# Designing a Helical Minibinder for an Archaeoglobus RsbRD Domain

How does a small protein hold on to a surface that is both oily and highly charged? That is the problem posed by our target, the RsbT co-antagonist protein RsbRD N-terminal domain-containing protein from Archaeoglobus. The site is mostly helical, with leucine, isoleucine and phenylalanine interspersed among acidic and basic residues. A binder must cover the nonpolar groups without stranding the charges, since burying a charge without a partner costs energy.

The target sequence: MDEKIGMIVERTVKKILSPYPIPPAIEVVNYVNEAVSKIVNGIMERYKNRDVNFDDAIEDLMRYLATDRNFSPSDSLRLLGDLKKEIRKEFHLNEKETIKLYELVDEVLYKAFEFYYSCRAKIFELRLKEKDRDLEIMRRIIEFSNIAGKEFRKD

The starting binder, 86 residues with three helices: MVSEKIEELARKFVRLREEAEKADPRERIKLLKEMIEVLEELIEEIKSLPGGSPEYVKELVEMLKSAIKEYKEIVRELKELLKYVR

In silico complex, binder last:
Amino acid sequence: MDEKIGMIVERTVKKILSPYPIPPAIEVVNYVNEAVSKIVNGIMERYKNRDVNFDDAIEDLMRYLATDRNFSPSDSLRLLGDLKKEIRKEFHLNEKETIKLYELVDEVLYKAFEFYYSCRAKIFELRLKEKDRDLEIMRRIIEFSNIAGKEFRKD
Amino acid sequence: MVSEKIEELARKFVRLREEAEKADPRERIKLLKEMIEVLEELIEEIKSLPGGSPEYVKELVEMLKSAIKEYKEIVRELKELLKYVR
Repeated sequence: MDEKIGMIVERTVKKILSPYPIPPAIEVVNYVNEAVSKIVNGIMERYKNRDVNFDDAIEDLMRYLATDRNFSPSDSLRLLGDLKKEIRKEFHLNEKETIKLYELVDEVLYKAFEFYYSCRAKIFELRLKEKDRDLEIMRRIIEFSNIAGKEFRKD
Repeated sequence: MVSEKIEELARKFVRLREEAEKADPRERIKLLKEMIEVLEELIEEIKSLPGGSPEYVKELVEMLKSAIKEYKEIVRELKELLKYVR
């Protein structure tokens, strides 16, 4: 059981970290590994009809993916959807068991979407605030330079 | 003559801003901090100008200080989003 879960986690973390030409810092690797481990273990506990909450781990992973330009929204959610296949590789499930597993993964995907969206919305909000400040600064500097009788060349 | 340094700082600010537009949130934190430093230097250079209108200079400095405060707030919020580096 723990060995199979370890394999699922390892393969999923490898997918998340594979787009980088240089390996991320160990702190990032540990962060991703911990989040994925909690999610996979949480899914398996719910499969055993144990009421566990691992929303924080879903949020942690989505925050990582949403704040990195290497991951599109669909790529980010696909990483979690792929858990259906990764779990199937390690466990021999009949049709009824497979349906139960897929429903549990789908519920994780729904929560993941909300966390991902919330994070991206916040990033966009902050970019709008940056642009508002940037425009005011640029306007005032140009006015100041024009008053001083100097032309301001831009590239 | 005195305005040459101000123009240099202004061009640096524009360059940093263009880089920040292309950067992801982590890279943007570093660039915003550099932009804050440029604005701080710009304030000191503007305050050092001889013969300017004191009221205009005061308004410009206060606007730049306000902008710095807001950039610092944005940096803090970006750091909160990037909890995985805490």

Every structure and outcome discussed here is computed, and none is measured. Each mutant carries an edit to the binder and is compared with the reference, the best design up to that point.

## 1. Y71L

Tyr71 sits in the binder's third helix. What happens when it becomes leucine?

Prediction: The mutant is about level with the reference by the score. Tyrosine lies against the target's Arg133 and Ile137 and hydrogen-bonds to Asp134, whereas leucine only grazes Asp134. Elsewhere, binder Phe13 gains contact with target Met138, and binder Met63 loses contact with Glu136. Such rearrangements may offset the loss, but the contacts give no clear explanation. The starting design remains the reference.

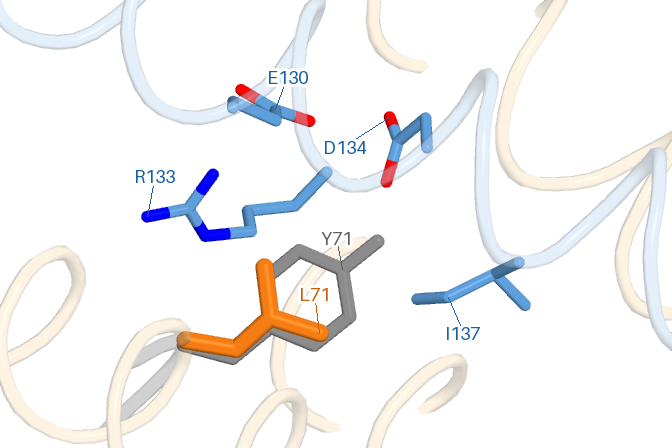
Y71L beside target Glu130, Arg133, Asp134 and Ile137, with the old side chain gray, the new one orange and target residues blue. Throughout, dashed lines are the polar contacts of just the one model drawn; some don't hold up in repeat predictions, and the text doesn't count them.

## 2. M63F

How does phenylalanine fare in place of Met63, earlier in the same helix?

Prediction: By the score, this mutant is superior. Methionine packs against the target's Glu136, Ile137 and Arg140. The ring keeps these neighbors and adds Arg133, which binder Ala67 now also touches. Charged residues have hydrocarbon stems, so a nonpolar group can rest among them while their tips stay in water. One possible reason for the gain is that a less flexible side chain gives up less freedom on settling there. M63F is carried forward.

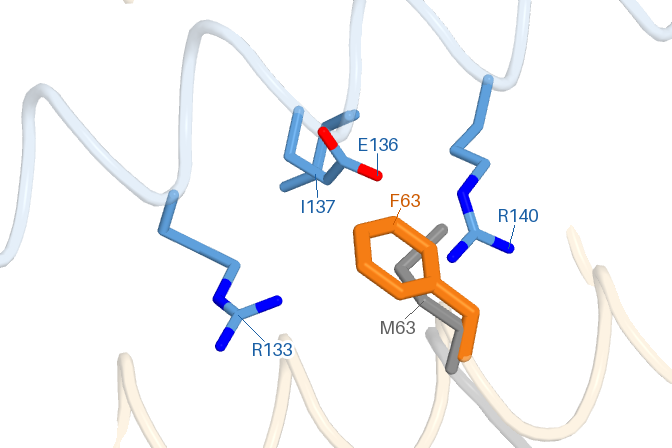
M63F among target Arg133, Glu136, Ile137 and Arg140.

## 3. R28N

What if Arg28, in the binder's second helix, becomes a short, neutral asparagine?

Prediction: The score shows no real change. Arginine forms a salt bridge with target Glu130, but also presses against the like-charged Arg127. Asparagine avoids that encounter and hydrogen-bonds to Glu130. A backbone hydrogen bond with Arg127 shifts from binder Glu21 to Ala20, and binder Arg17 loses contact with target Met138. Relief of repulsion may roughly balance the lost attraction. Arg28 stays.

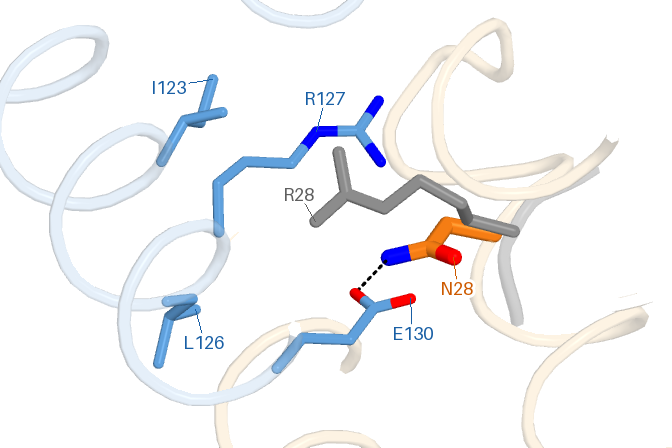
R28N near target Ile123, Leu126, Arg127 and Glu130.

## 4. V57A

Does trimming Val57 to alanine in the third helix make a difference?

Prediction: Mutant and reference are essentially tied. Both side chains merely brush the target's Phe144, so little interface packing is at stake. The backbone hydrogen bond between binder Glu21 and target Arg127 disappears without an evident penalty. The edit is set aside.

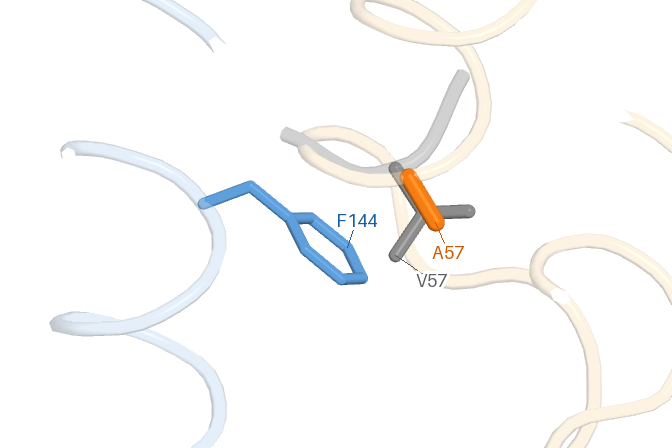
V57A with target Phe144.

## 5. M35K

What follows from replacing Met35 in the second helix with a positively charged lysine?

Prediction: The lysine mutant is superior by the score. Methionine makes only glancing contact with the target's Asp134. Lysine is similarly long and flexible, but its ammonium group forms salt bridges with both Glu130 and Asp134. These acids lie one helical turn apart, where a single side chain can reach both. Binder Phe13 also comes to rest against Asp134. The likely lesson is that this acidic patch suits a positive partner better than a nonpolar one. The reference now carries M63F+M35K.

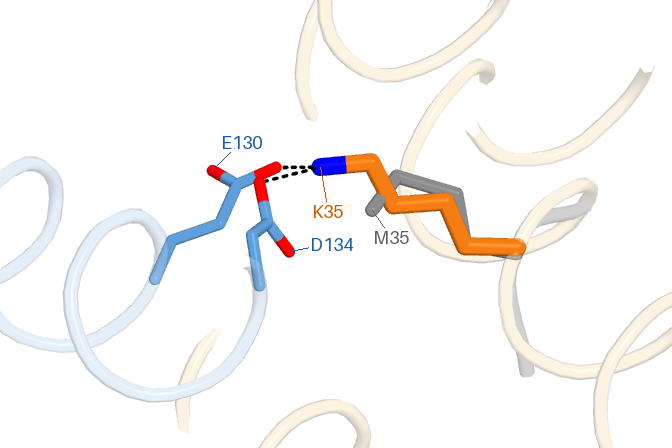
M35K beside target Glu130 and Asp134.

## 6. G51V

Gly51 lies in the loop joining the binder's second and third helices. What does valine do here?

Prediction: This mutant is far inferior by the score. Glycine has no consistent contact with the target, yet with valine the complex can no longer be modelled in any reliable arrangement. Glycine can adopt backbone angles that are costly for a branched residue, so valine may distort the turn and misplace the helices. That remains an inference, as there are no dependable new contacts to inspect. Gly51 is retained.

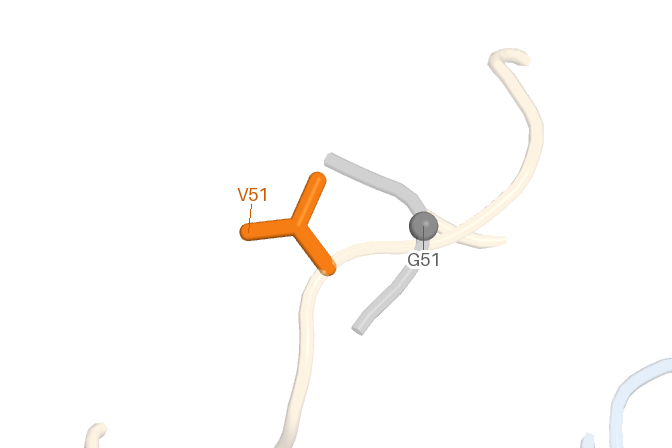
G51V, with no target residue near enough to be drawn.

## 7. Y71F

What is the effect of removing just the hydroxyl group from binder Tyr71?

Prediction: It leaves the score much as it was. Phenylalanine gives up the hydrogen bond to target Asp134, preserves the packing against Arg133 and Ile137, and adds Glu130. Together with the leucine mutant, this suggests that neither the hydrogen bond nor the ring is indispensable. The reference keeps tyrosine.

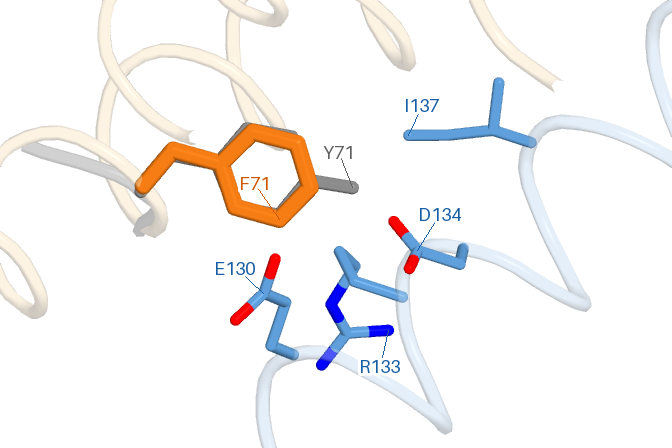
Y71F near target Glu130, Arg133, Asp134 and Ile137.

## 8. V2F

How does the design respond to phenylalanine in place of Val2, at the binder's amino terminus?

Prediction: The mutant is neither superior nor inferior by the score. Valine touches the target's Ala148, and the larger ring reaches Phe144 as well. The chemistry is compatible, but chain ends are often mobile, which may limit the value of extra contact. Val2 stays.

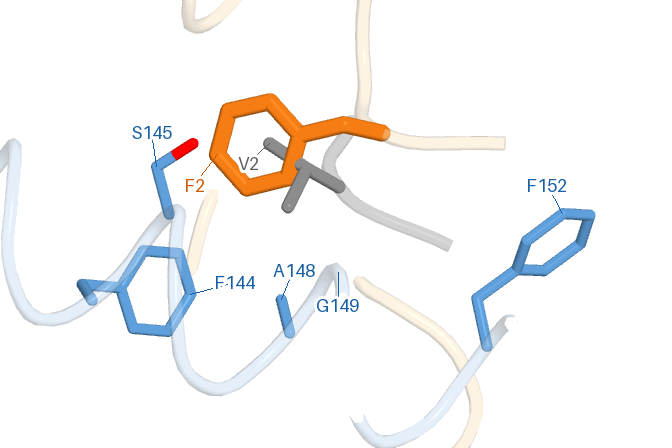
V2F near target Phe144, Ser145, Ala148, Gly149 and Phe152.

## 9. E77D

Does it matter if Glu77, late in the third helix, is shortened by one methylene?

Prediction: The two designs score about alike. Aspartate preserves glutamate's salt bridge to target Lys122 and its contact with Leu126, and it also packs against Lys122. Elsewhere, binder Pro25 loses contact with target Ile123. The flexible lysine can presumably meet an acid of either length. The edit is not adopted.

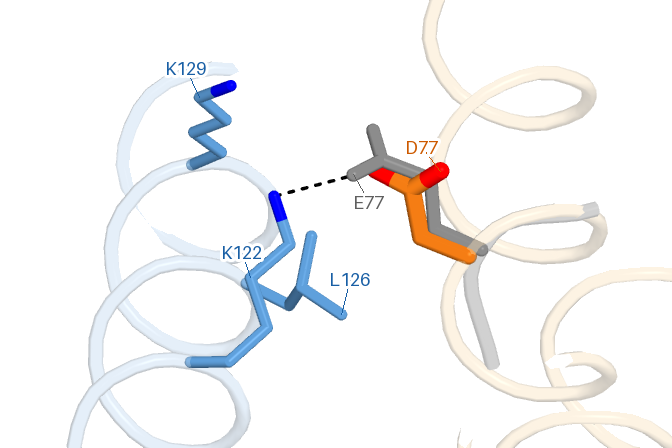
E77D with target Lys122, Leu126 and Lys129.

## 10. F63V

What happens when the binder's Phe63 gives way to the smaller valine?

Prediction: By the score, little changes. Valine still meets the target's Glu136 and Arg140, but no longer packs against Arg133 or Ile137. We therefore cannot simply credit the earlier gain to an aromatic ring or its wider reach. Valine, like phenylalanine, is nonpolar and less flexible than methionine, which may be relevant. However, Lys35 is now present, and valine is never compared directly with methionine. Phe63 remains in the reference.

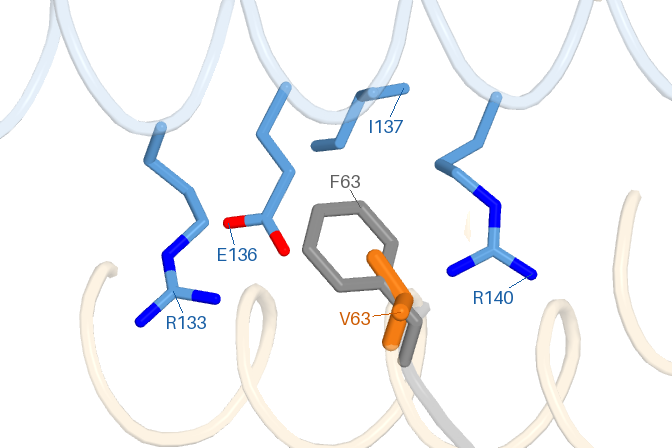
F63V among target Arg133, Glu136, Ile137 and Arg140.

## 11. L81I

Leu81 closes the binder's third helix. How does its isomer, isoleucine, compare?

Prediction: The result is a near tie. Leucine rests against the target's Lys122. Isoleucine keeps that contact, adds Ile123, and makes a backbone hydrogen bond with target Arg63. Either nonpolar shape appears acceptable, and the contacts do not reveal why the additions bring no advantage. Leu81 is kept.

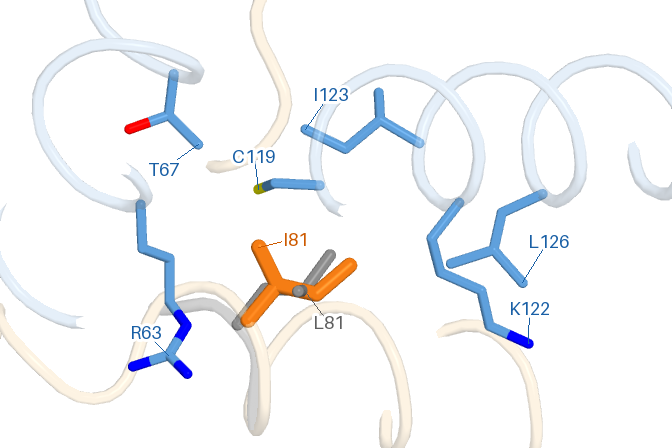
L81I near target Arg63, Thr67, Cys119, Lys122, Ile123 and Leu126.

## 12. E59L

What comes of exchanging the acidic Glu59 for leucine in the third helix?

Prediction: The mutant scores on a par with the reference. Glutamate only skims the target's Arg140, without a salt bridge, and leucine finds no lasting partner. This position probably lies too far toward the solvent for either chemistry to count for much. The reference is unchanged.

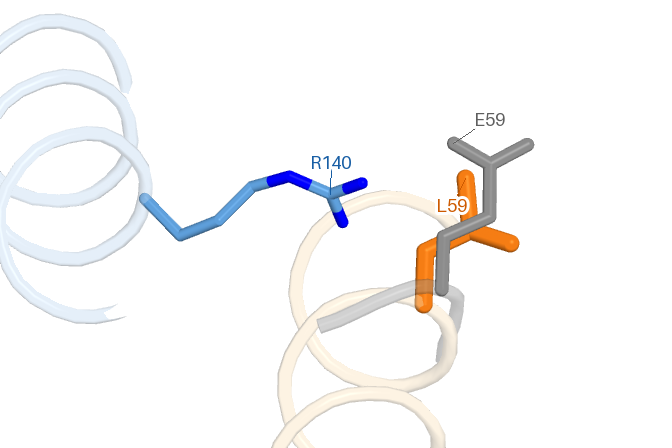
E59L with target Arg140.

## 13. V2H

How does a polar ring, histidine, behave in place of the binder's Val2?

Prediction: No meaningful difference appears in the score. Valine's contact with target Ala148 is lost, and histidine makes no persistent contact in its place. Farther away, binder Glu70 gains packing against target Arg133. The terminal contact thus seems dispensable, and the edit is not carried forward.

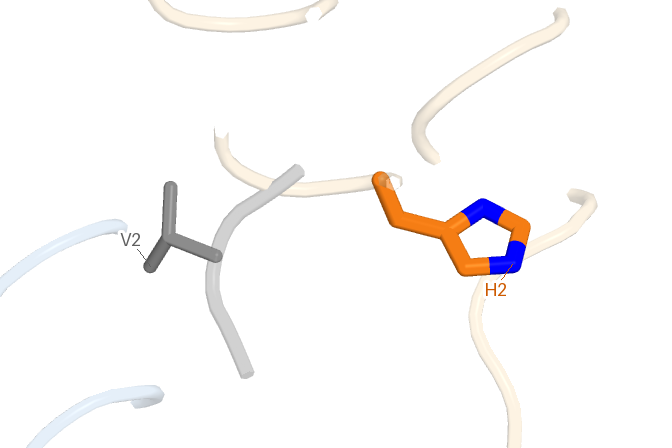
V2H, with the old binder laid onto the new pose and no target residue close enough to be drawn.

## 14. K22R

At the end of the binder's first helix, what does swapping Lys22 for arginine do?

Prediction: The score holds roughly steady. Neither residue engages the target consistently, and the charge is the same. Arginine offers more hydrogen-bond donors, but these presumably need a partner within reach to be useful. Lys22 stays.

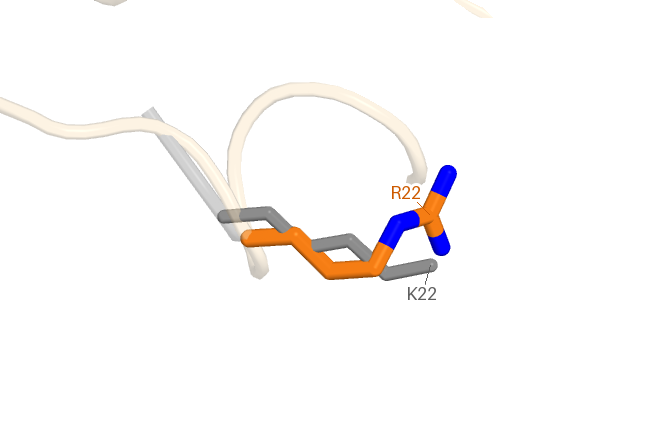
K22R, with no target residue within drawing range.

## 15. L42F

What if Leu42 in the second helix is enlarged to phenylalanine?

Prediction: This mutant and the reference are comparable by the score. Leucine scarcely reaches the target's Ile141, while the ring packs against it. Two nonpolar groups are a sensible match, and the contacts leave the lack of a gain unexplained. The edit is set aside.

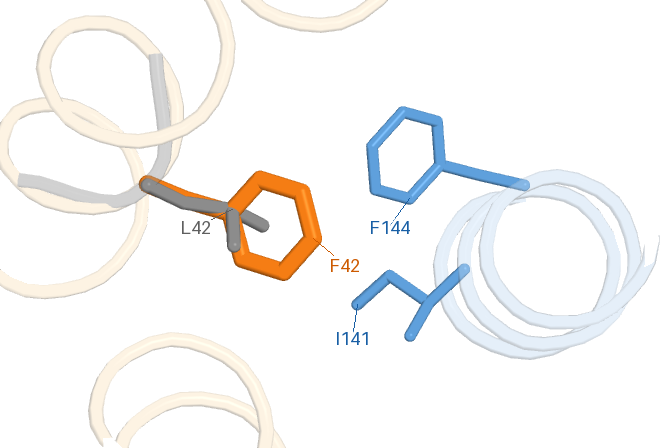
L42F beside target Ile141 and Phe144.

## 16. V2I

Does adding one carbon to the binder's Val2, making isoleucine, alter the result?

Prediction: The score is effectively unmoved. Isoleucine extends valine's contact with target Ala148 to Phe144 and Ser145. Valine, phenylalanine, histidine and isoleucine all fare similarly despite their different contacts, which suggests that this terminal position contributes little. The reference keeps valine.

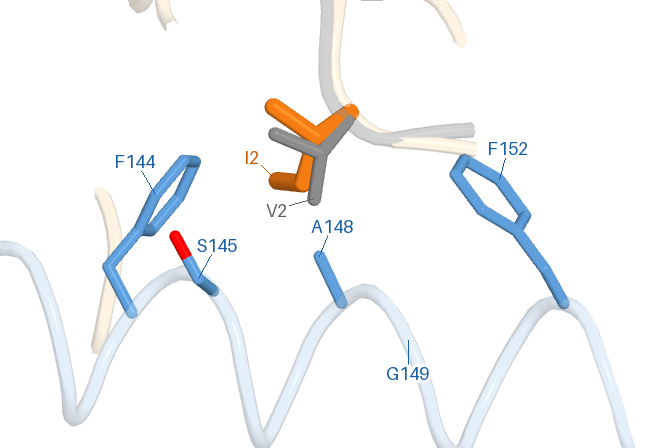
V2I near target Phe144, Ser145, Ala148, Gly149 and Phe152.

## 17. A10F

What happens when the small Ala10 in the binder's first helix becomes phenylalanine?

Prediction: The mutant is about even with the reference by the score. Alanine just brushes the target's Ile141, whereas the ring spreads across Met138, Ile141 and Ile142. Binder Ala20 and Ala23 gain backbone hydrogen bonds with target Arg127, and binder Glu70 packs against Arg133. There is evidently room for a ring in the model, but the contacts do not explain why filling it yields no gain. Ala10 is retained.

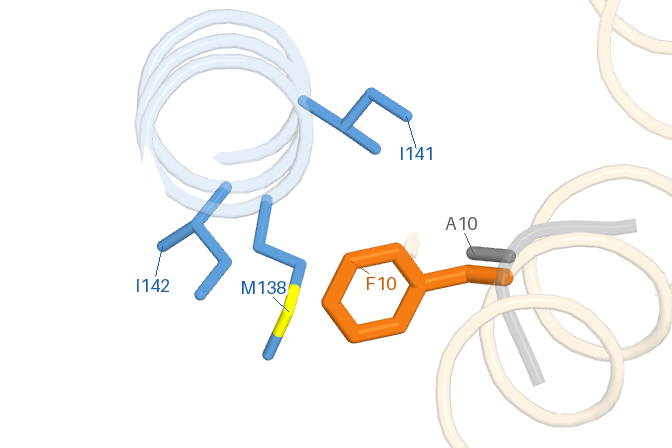
A10F against target Met138, Ile141 and Ile142.

## What the target asks of a binder

The best design overall is M63F+M35K. It is far superior to the start by the score, and its interface is predicted with confidence.

Its sequence: MVSEKIEELARKFVRLREEAEKADPRERIKLLKEKIEVLEELIEEIKSLPGGSPEYVKELVEFLKSAIKEYKEIVRELKELLKYVR

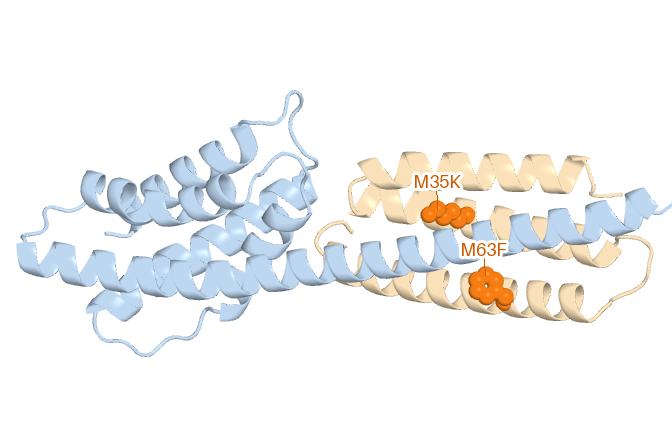
The final complex, with the target pale blue, the binder pale orange and the side chains changed by M63F+M35K as orange spheres.

The predictions favor nonpolar cover along the target's helical surface. Binder Phe13, Leu39, Phe63, Ala67 and Tyr71 surround target Ile137, while binder Ile46, Leu49, Tyr56 and Leu60 meet Phe144. Binder Ile74 and Leu78 cover target Leu126, and binder Tyr84 lies against the target's Tyr31 and Tyr64. Most of these positions go unedited, so their importance is inferred from the model. At binder position 63, phenylalanine is favored over methionine, though valine does about as well as phenylalanine in the later design.

The predictions also favor charges placed within reach of their opposites. The clearest case is binder Lys35, between target Glu130 and Asp134. Binder Arg28 also pairs with Glu130, though asparagine serves about equally. Binder Glu21, Asp24, Glu70 and Glu77 pair with the target's Lys131, Arg69, Arg133 and Lys122, respectively, and position 77 accepts either acid.

Finally, the predictions favor keeping glycine at binder position 51 and avoiding valine in that loop. They offer no reward for extra bulk at binder positions 2, 10 or 42, even where it adds contact with the target.